Researcher: A tryptophan on one of the target's helices sits in the middle of this site. The target is an HTH luxR-type domain-containing protein from an unclassified Sporosarcina, and the binder is a 75-residue minibinder.

Target sequence: MTEKQIEELLKDYHWMVNSVRVMRENLQDVGGKLTAQYGIEAAMPKAQGGSSDPVYTEVVRRSKHFKTIEGYENKIKLIQEYIHIIQDTREKEVLHWILEGKGYSWIARHMGLSHTHIKRFFSSIAKKISKDVQDVQNVQKCI

Starting binder: SEEKKAIKELEKLMNELDNAMKNPPSKKELKKKLKKIKKAADKLAKSAGSSGGKSEIALLLLKVDHKLERLDDRD

Backbone model:
């Protein structure tokens, strides 16, 4: 993954976490009775029923949510695996607030630094994570 | 139906926003557009009858709030 890709991933972290929460809460509220019916087999081709079937329509909707949740959770896990490489105290604080969904201006005011300083700290964080992710990916390709 | 038309209107507004981001107007103009979309989505959330529709509106509102928060990151 490139530095730019890591930057976008980190900026989206808070939104992905909240989106997963909303989607899982919706599944829990509706699916208390449906969860037993929609196990592993619910993710499979009962979707061959017609689009007018209320049960089929709900299965398709939930299957799309599970796919989206899985995608977001995989990205969240990736971030969580790599954030520990950031050791600098100020970089840790910047990263913390980015993962809490704060923008550069808010972080700058909170830390008593300029917007430009926060942007530079964030770019440094993303570069370090990108390099470490690339090193793991290169080892996996050799194996 | 009225719900279907309102969802289409919100999708149209979001598409207009995405196109505007290619040649971005000022932060003030983007904030105004996002607040307009948020107001329309809040209205729709009050009238939504289906659980699936309520979930989609909630996810749209999260996306709008995310974009509003990220306006700080632009120079």
């Amino acid at each position: 993954m490139t530095e730019k890709q890591i930057e976008e991933l980190l900026k989206d972290y808070h939104w992905m976490v909240n989106s997963v929460r909303v989607m899982r809460e919706n599944l829990q509220d509706v699916g208390g009775k449906l969860t037993a019916q929609y196990g592993i087999e619910a993710a499979m081709p009962k979707a061959q029923g017609g689009s007018s079937d209320p049960v089929y329509t709900e299965v398709v909707r939930r299957s799309k949510h599970f796919k989206t949740i899985e995608g977001y959770e995989n990205k969240i896990k990736l971030i969580q695996e790599y954030i520990h490489i950031i050791q600098d105290t100020r970089e840790k604080e910047v990263l913390h607030w980015i993962l809490e969904g704060k923008g550069y201006s808010w972080i700058a005011r909170h830390m008593g630094l300029s917007h430009t300083h926060i942007k530079r700290f964030f770019s440094s964080i993303a570069k370090k994570i990108s390099k470490d992710v690339q090193d793991v990916q290169n080892v996996q390709k050799c194996i | 139906s009225e719900e279907k038309k309102a969802i289409k209107e919100l999708e149209k507004l979001m598409n207009e926003l995405d196109n505007a981001m290619k040649n971005p107007p000022s932060k003030k103009e983007l904030k105004k557009k996002l607040k307009k979309i948020k107001k329309a989505a809040d209205k729709l959330a009050k009238s939504a009858g289906s659980s699936g529709g309520k979930s989609e509106i909630a996810l749209l509102l999260l996306k709008v709030d995310h974009k509003l928060e990220r306006l700080d990151d632009r120079d």

How do they meet?

Modeller: The structures and outcomes here all come from a structural model, so they are plausible but untested predictions. The binder's third helix crosses that tryptophan, W15. Binder S55, L59 and L62 lie along the target stretch from N18 to N26, H66 rests on W15, and E69, R70, D72 and D73 meet target residues G101 to S105. Each candidate is compared with the baseline, the best design so far.

Researcher: What does K4E do?

Modeller: Computed binding goes up, and this becomes the baseline. Neither side chain holds a steady target contact from this spot in the binder's first helix. Binder E56 gains a hydrogen bond to target H65, so the benefit may be indirect.

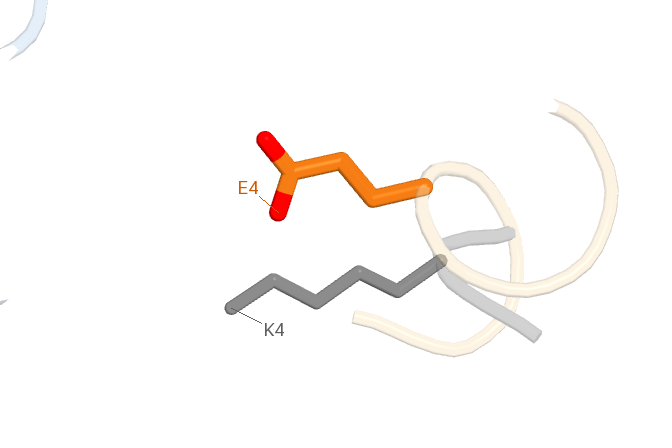
K4E, with the old binder laid onto the new pose and no target residue near enough to draw; close-ups show old side chains gray, new ones orange and target residues blue. Throughout, dashed lines are the polar contacts of just the one model drawn; the text counts only contacts that most of the models share.

Researcher: And E69Q+R70E+D72S+D73W?

Modeller: It is predicted to bind far worse, with no reliable placement on the target. The original residues hydrogen-bond to target S105 and to the backbone of K11, I98, K102, G103 and Y104. Rewriting that polar network probably removes an anchor, though no single substitution can be blamed.

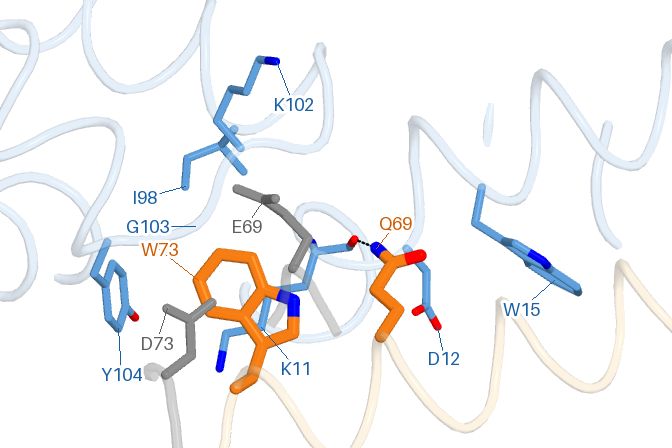
D73W and E69Q with target K11, D12, W15, K102 and Y104.

Researcher: How about S55L+E69H?

Modeller: The prediction is about level, so the baseline stays. Leucine extends position 55's reach from target N26 to V22, M23 and H65, while binder L59 loses V22. Histidine at 69 bonds to the backbone of target G101 instead of G103. More contact does not automatically help.

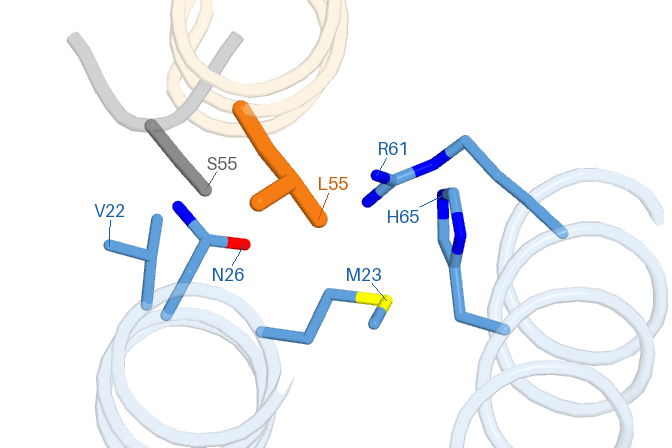
S55L with target V22, M23, N26 and H65.

Researcher: What comes of S50Q+S55V?

Modeller: The pair comes out ahead in the prediction and is kept. Loop position 50 has no lasting target contact either way, and valine leans on target N26 as serine did. A compact nonpolar group may fit there better, but the contacts don't show which substitution helps.

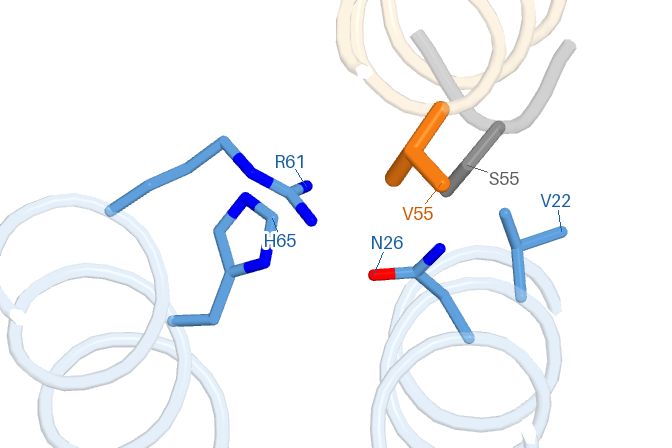
S55V with target V22, N26, R61 and H65.

Researcher: And D73Q?

Modeller: Computed binding goes down sharply. Aspartate nestles against target G103 and Y104 and bonds to Y104's backbone. The longer, neutral glutamine shifts to target K11 and the K102 backbone, and binder E69 loses its bond to G103. A short acid seems to keep this end in register.

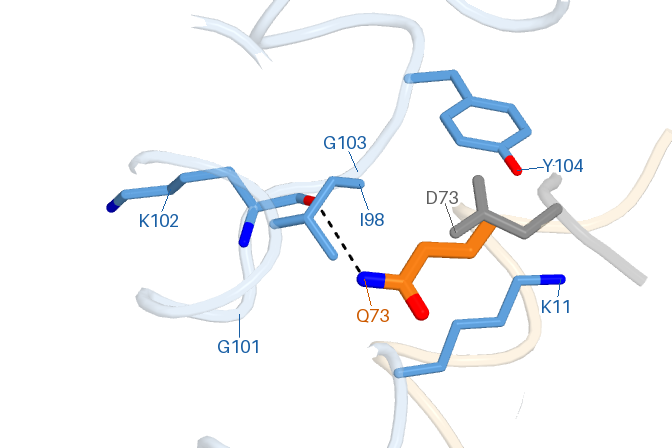
D73Q with target K11, K102, G103 and Y104.

Researcher: What about R70K+D72E?

Modeller: It underperforms badly in silico, and its position becomes uncertain. Both charges are preserved, but lysine lacks the branched guanidinium with which arginine can bridge the backbone of target K11, I98 and K102. Glutamate may also overshoot target S105. Geometry appears to matter beyond charge.

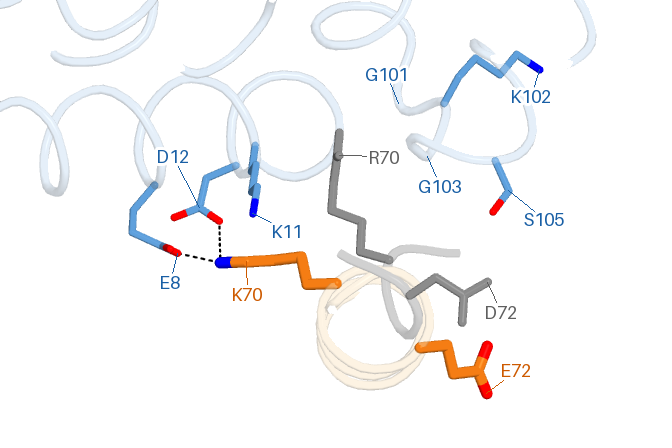
R70K and D72E with target K11, K102 and S105.

Researcher: How does K31I+V55A+H66N+R70K fare?

Modeller: It falls far behind in the prediction, without a dependable pose. Position 31 has no steady target contact, alanine offers target N26 less surface, and asparagine replaces a histidine that touches target D12 and W15. R70K is again a suspect, though it isn't isolated.

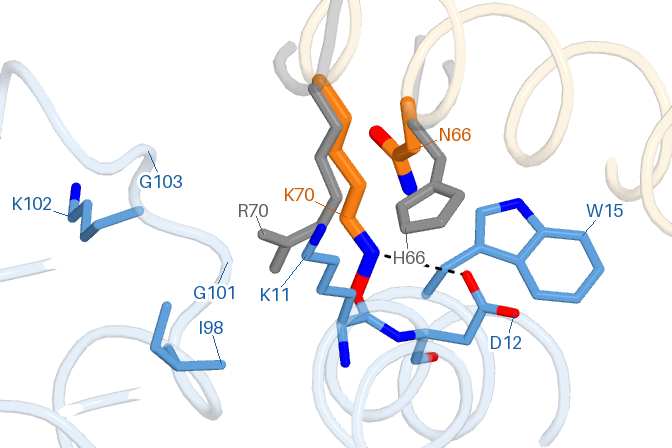
R70K and H66N with target K11, D12, W15 and K102.

Researcher: And K63D?

Modeller: That is computed to be strongly unfavorable, leaving no trustworthy complex. The lysine only grazes target W15, so its contacts don't explain the size of the drop. A short acid may sit poorly beside the aromatic ring, or disturb the local charge balance.

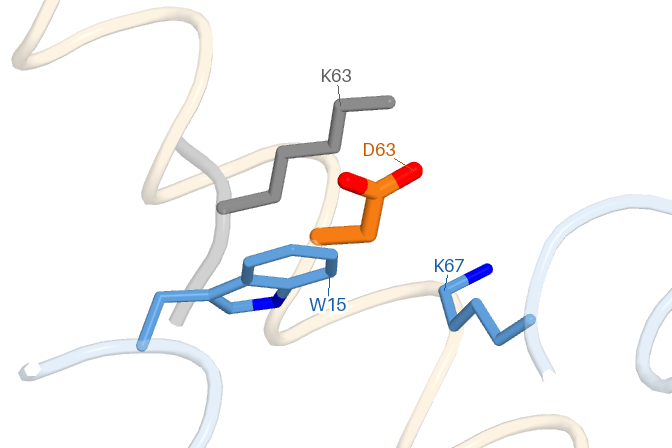
K63D with target W15 and K67.

Researcher: What happens with R70Y?

Modeller: Computed binding drops steeply, and the binder finds no convincing placement. This time the arginine alone changes. A rigid ring with one hydroxyl presumably cannot reproduce its hydrogen bonds to the backbone of target K11, I98 and K102.

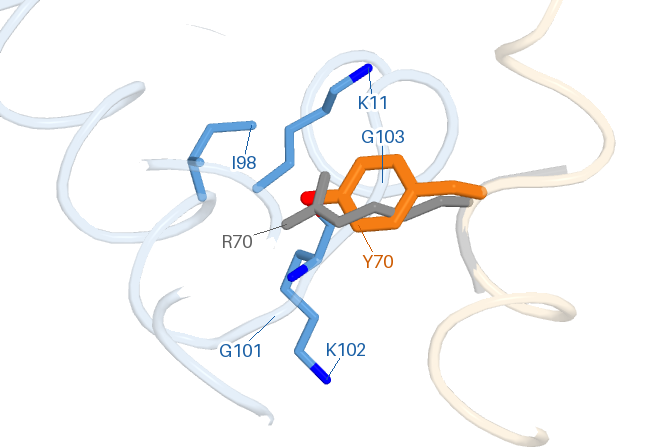
R70Y with target K11, I98 and K102.

Researcher: What about P25L+E56D+H66N+D75N?

Modeller: It is predicted to bind far better and becomes the baseline. D56 keeps the salt bridge to target R61, lies against that residue and hydrogen-bonds to target H65. N66 stays on target W15, swapping a bond to D12 for one to the K11 backbone. N75 brushes target K119, and L25 makes no steady contact. Shorter polar side chains may seat the helix more snugly, but the credit belongs to the group.

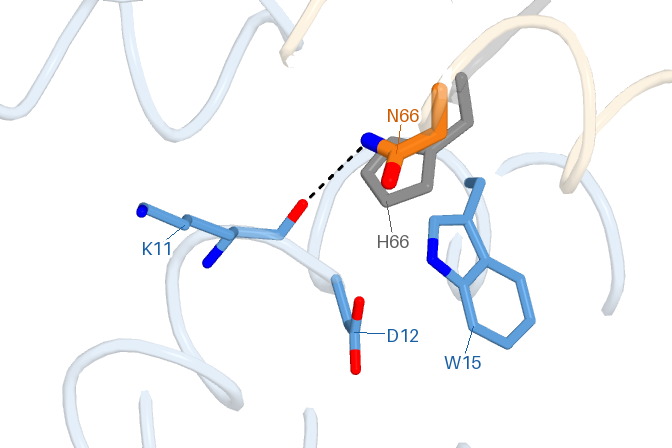
H66N with target K11, D12 and W15.

Researcher: And E3L+L62N?

Modeller: This candidate is predicted to bind much worse, with no settled pose. E3 only skims target R61, whereas L62 covers target N18 and S19. Putting a polar amide on that packing face is the likelier cause.

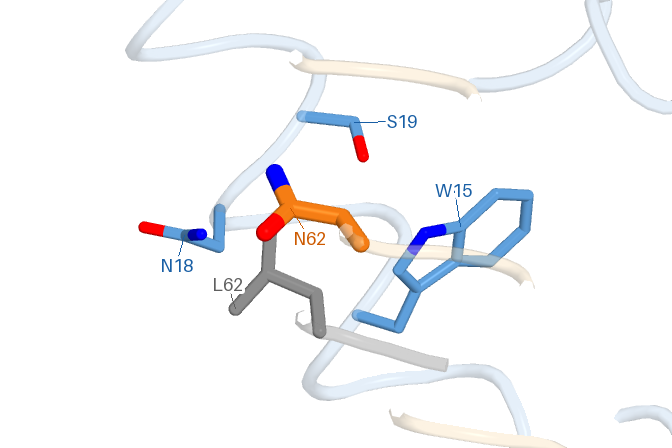
L62N with target W15, N18 and S19.

Researcher: How does I7E+G53I do?

Modeller: It outperforms the baseline in silico and replaces it. Glutamate turns a glancing contact with target R61 into a salt bridge, while position 53 stays at that arginine's fringe. Binder N66 loses its bond to target K11. The added charge pair plausibly drives the gain, though it isn't tested alone.

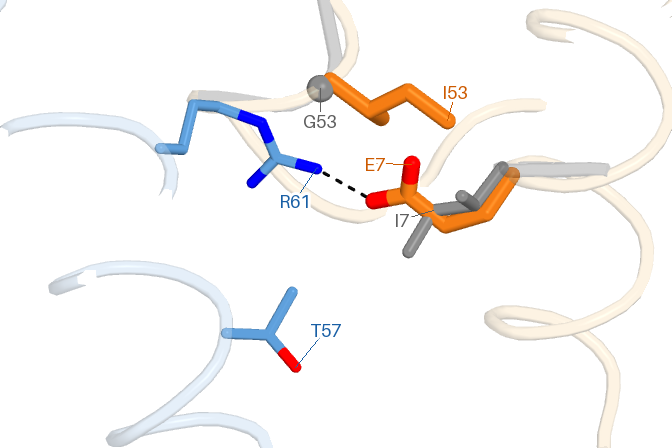
I7E and G53I with target T57 and R61.

Researcher: What does D73A do?

Modeller: Computed binding goes down. Alanine gives up the salt bridge to target K11 and the bond to the Y104 backbone. Binder D72 also lets go of target S105 and H115, and N75 of target K119. As glutamine suggested, the aspartate seems to organize its neighbours.

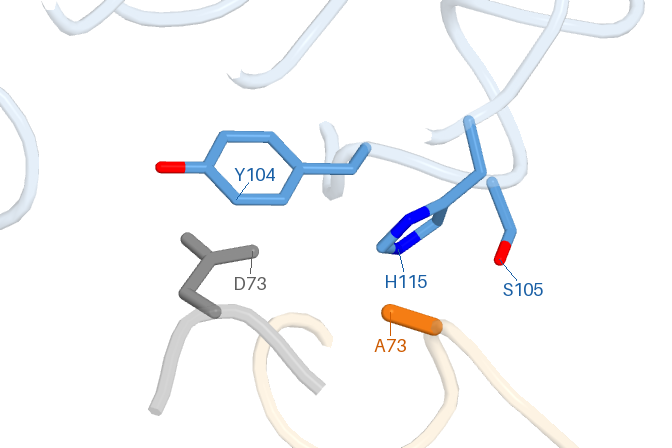
D73A with target Y104, S105 and H115, the old binder laid onto the new pose.

Researcher: And G52Q+A58D+L62T+N75Q?

Modeller: The set is computed to be highly unfavorable, and no clear pose emerges. A58D puts a charge near the nonpolar target V22, and L62T shrinks the cover over target N18 and S19. Either could hurt, as could the changes near target R61 and K119.

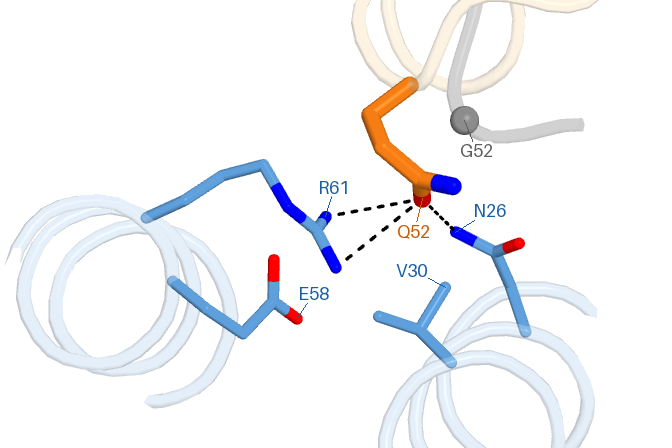
G52Q with target N26, V30, E58 and R61.

Researcher: What about E3M+E7R+D56R+R70N?

Modeller: It comes out far behind in the prediction, with no credible placement. Both acids that pair with target R61 become arginines, which should repel it. Asparagine at 70 is probably too short for the arginine's backbone bonds, and position 3 is peripheral.

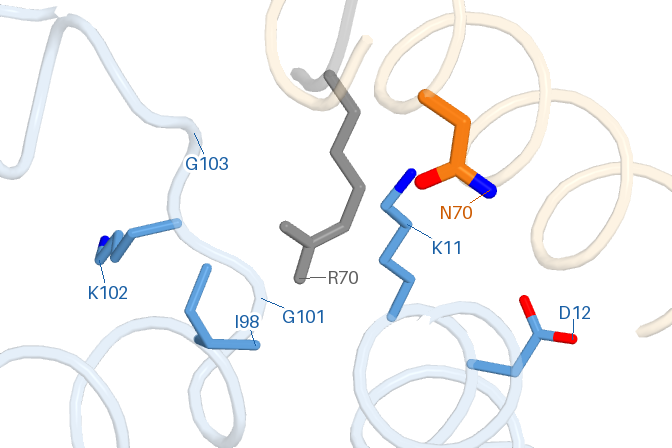
R70N with target K11, I98 and K102.

Researcher: How about E2I+V55T+L62G+E69V?

Modeller: It is predicted to bind worse. T55 gains a hydrogen bond to target N26 but loses M23. Glycine abandons target N18 and S19, valine cannot keep glutamate's bond to the target's G103 backbone, and position 2 stays out of contact. The losses seem to outweigh the new bond.

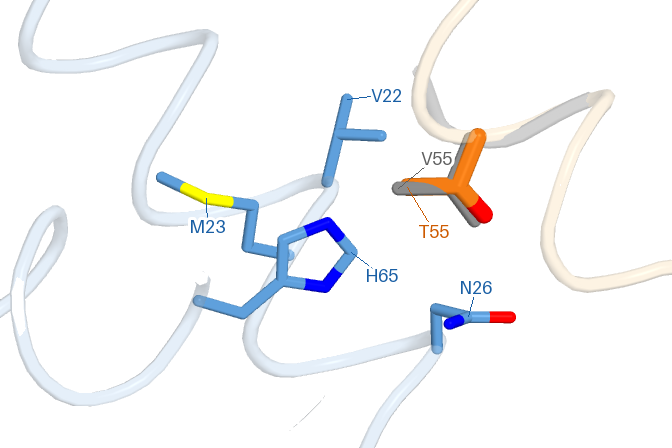
V55T with target V22, M23, N26 and H65.

Researcher: And A45K?

Modeller: Computed binding is essentially unchanged, so it isn't kept. This position in the second helix has no steady target contact before or after. Binder D73 loses some packing against target K11 and G103, at no evident cost.

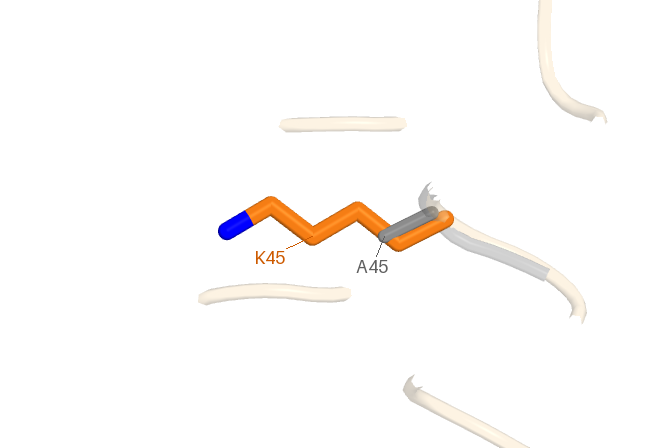
A45K, with no target residue near enough to draw.

Researcher: What comes of E4Q+E7G+A58L+L62F?

Modeller: It roughly ties in silico, and the baseline stands. Phenylalanine keeps target N18 and S19 and adds V22, which binder L59 loses. G7 drops the salt bridge to target R61, while Q4 and L58 contribute little contact. Position 62 appears to tolerate a ring, though gains and losses may cancel.

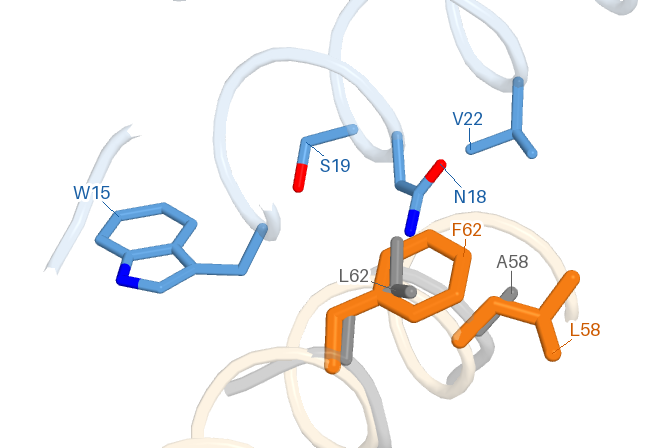
L62F and A58L with target W15, N18, S19 and V22.

Researcher: And G52Y+R70L?

Modeller: The pair underperforms in silico. Tyrosine settles against target R61, and binder K67 gains a salt bridge to target D12. Leucine still touches target K11 but cannot make arginine's backbone bonds, and binder E69 loses target G103. Extra packing apparently doesn't replace that network.

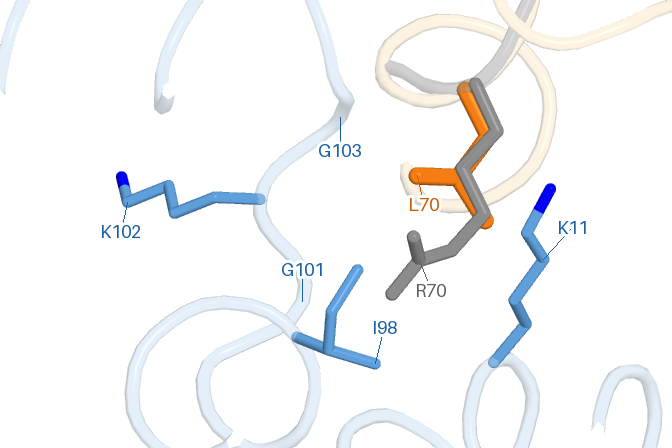
R70L with target K11, I98 and K102.

Researcher: Which design is best overall?

Modeller: The one carrying K4E+I7E+P25L+S50Q+G53I+S55V+E56D+H66N+D75N. It is predicted to bind far better than the start, with a confidently modelled interface.

Final binder: SEEEKAEKELEKLMNELDNAMKNPLSKKELKKKLKKIKKAADKLAKSAGQSGIKVDIALLLLKVDNKLERLDDRN

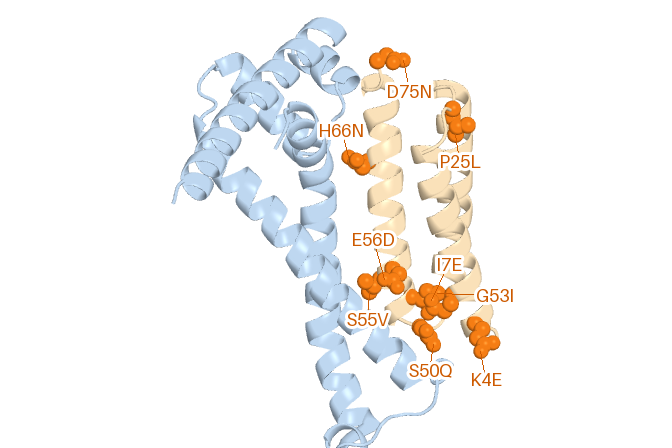
The whole final complex, with the target pale blue, the binder pale orange and side chains that differ from the start as orange spheres.

Researcher: So what does this target want from a binder?

Modeller: The predictions favor one helix with polar anchors on either side of a nonpolar patch. At one end, binder R70 bonds to the backbone of target K11, I98 and K102, and D73 engages target K11 and Y104. Both have direct support from single substitutions, while E69 and D72 add bonds to target G103 and S105. At the other end, the favored design has acids at 7 and 56 facing target R61.

Between them, the predictions favor nonpolar side chains at 55, 59 and 62 along target N18 to N26, with lysine at 63 and asparagine at 66 against W15. They argue against replacing R70, even with lysine, neutralizing D73 or putting an acid at 63. With less certainty, since those substitutions come in groups, they also disfavor a small or polar residue at 62 and positive charges facing target R61.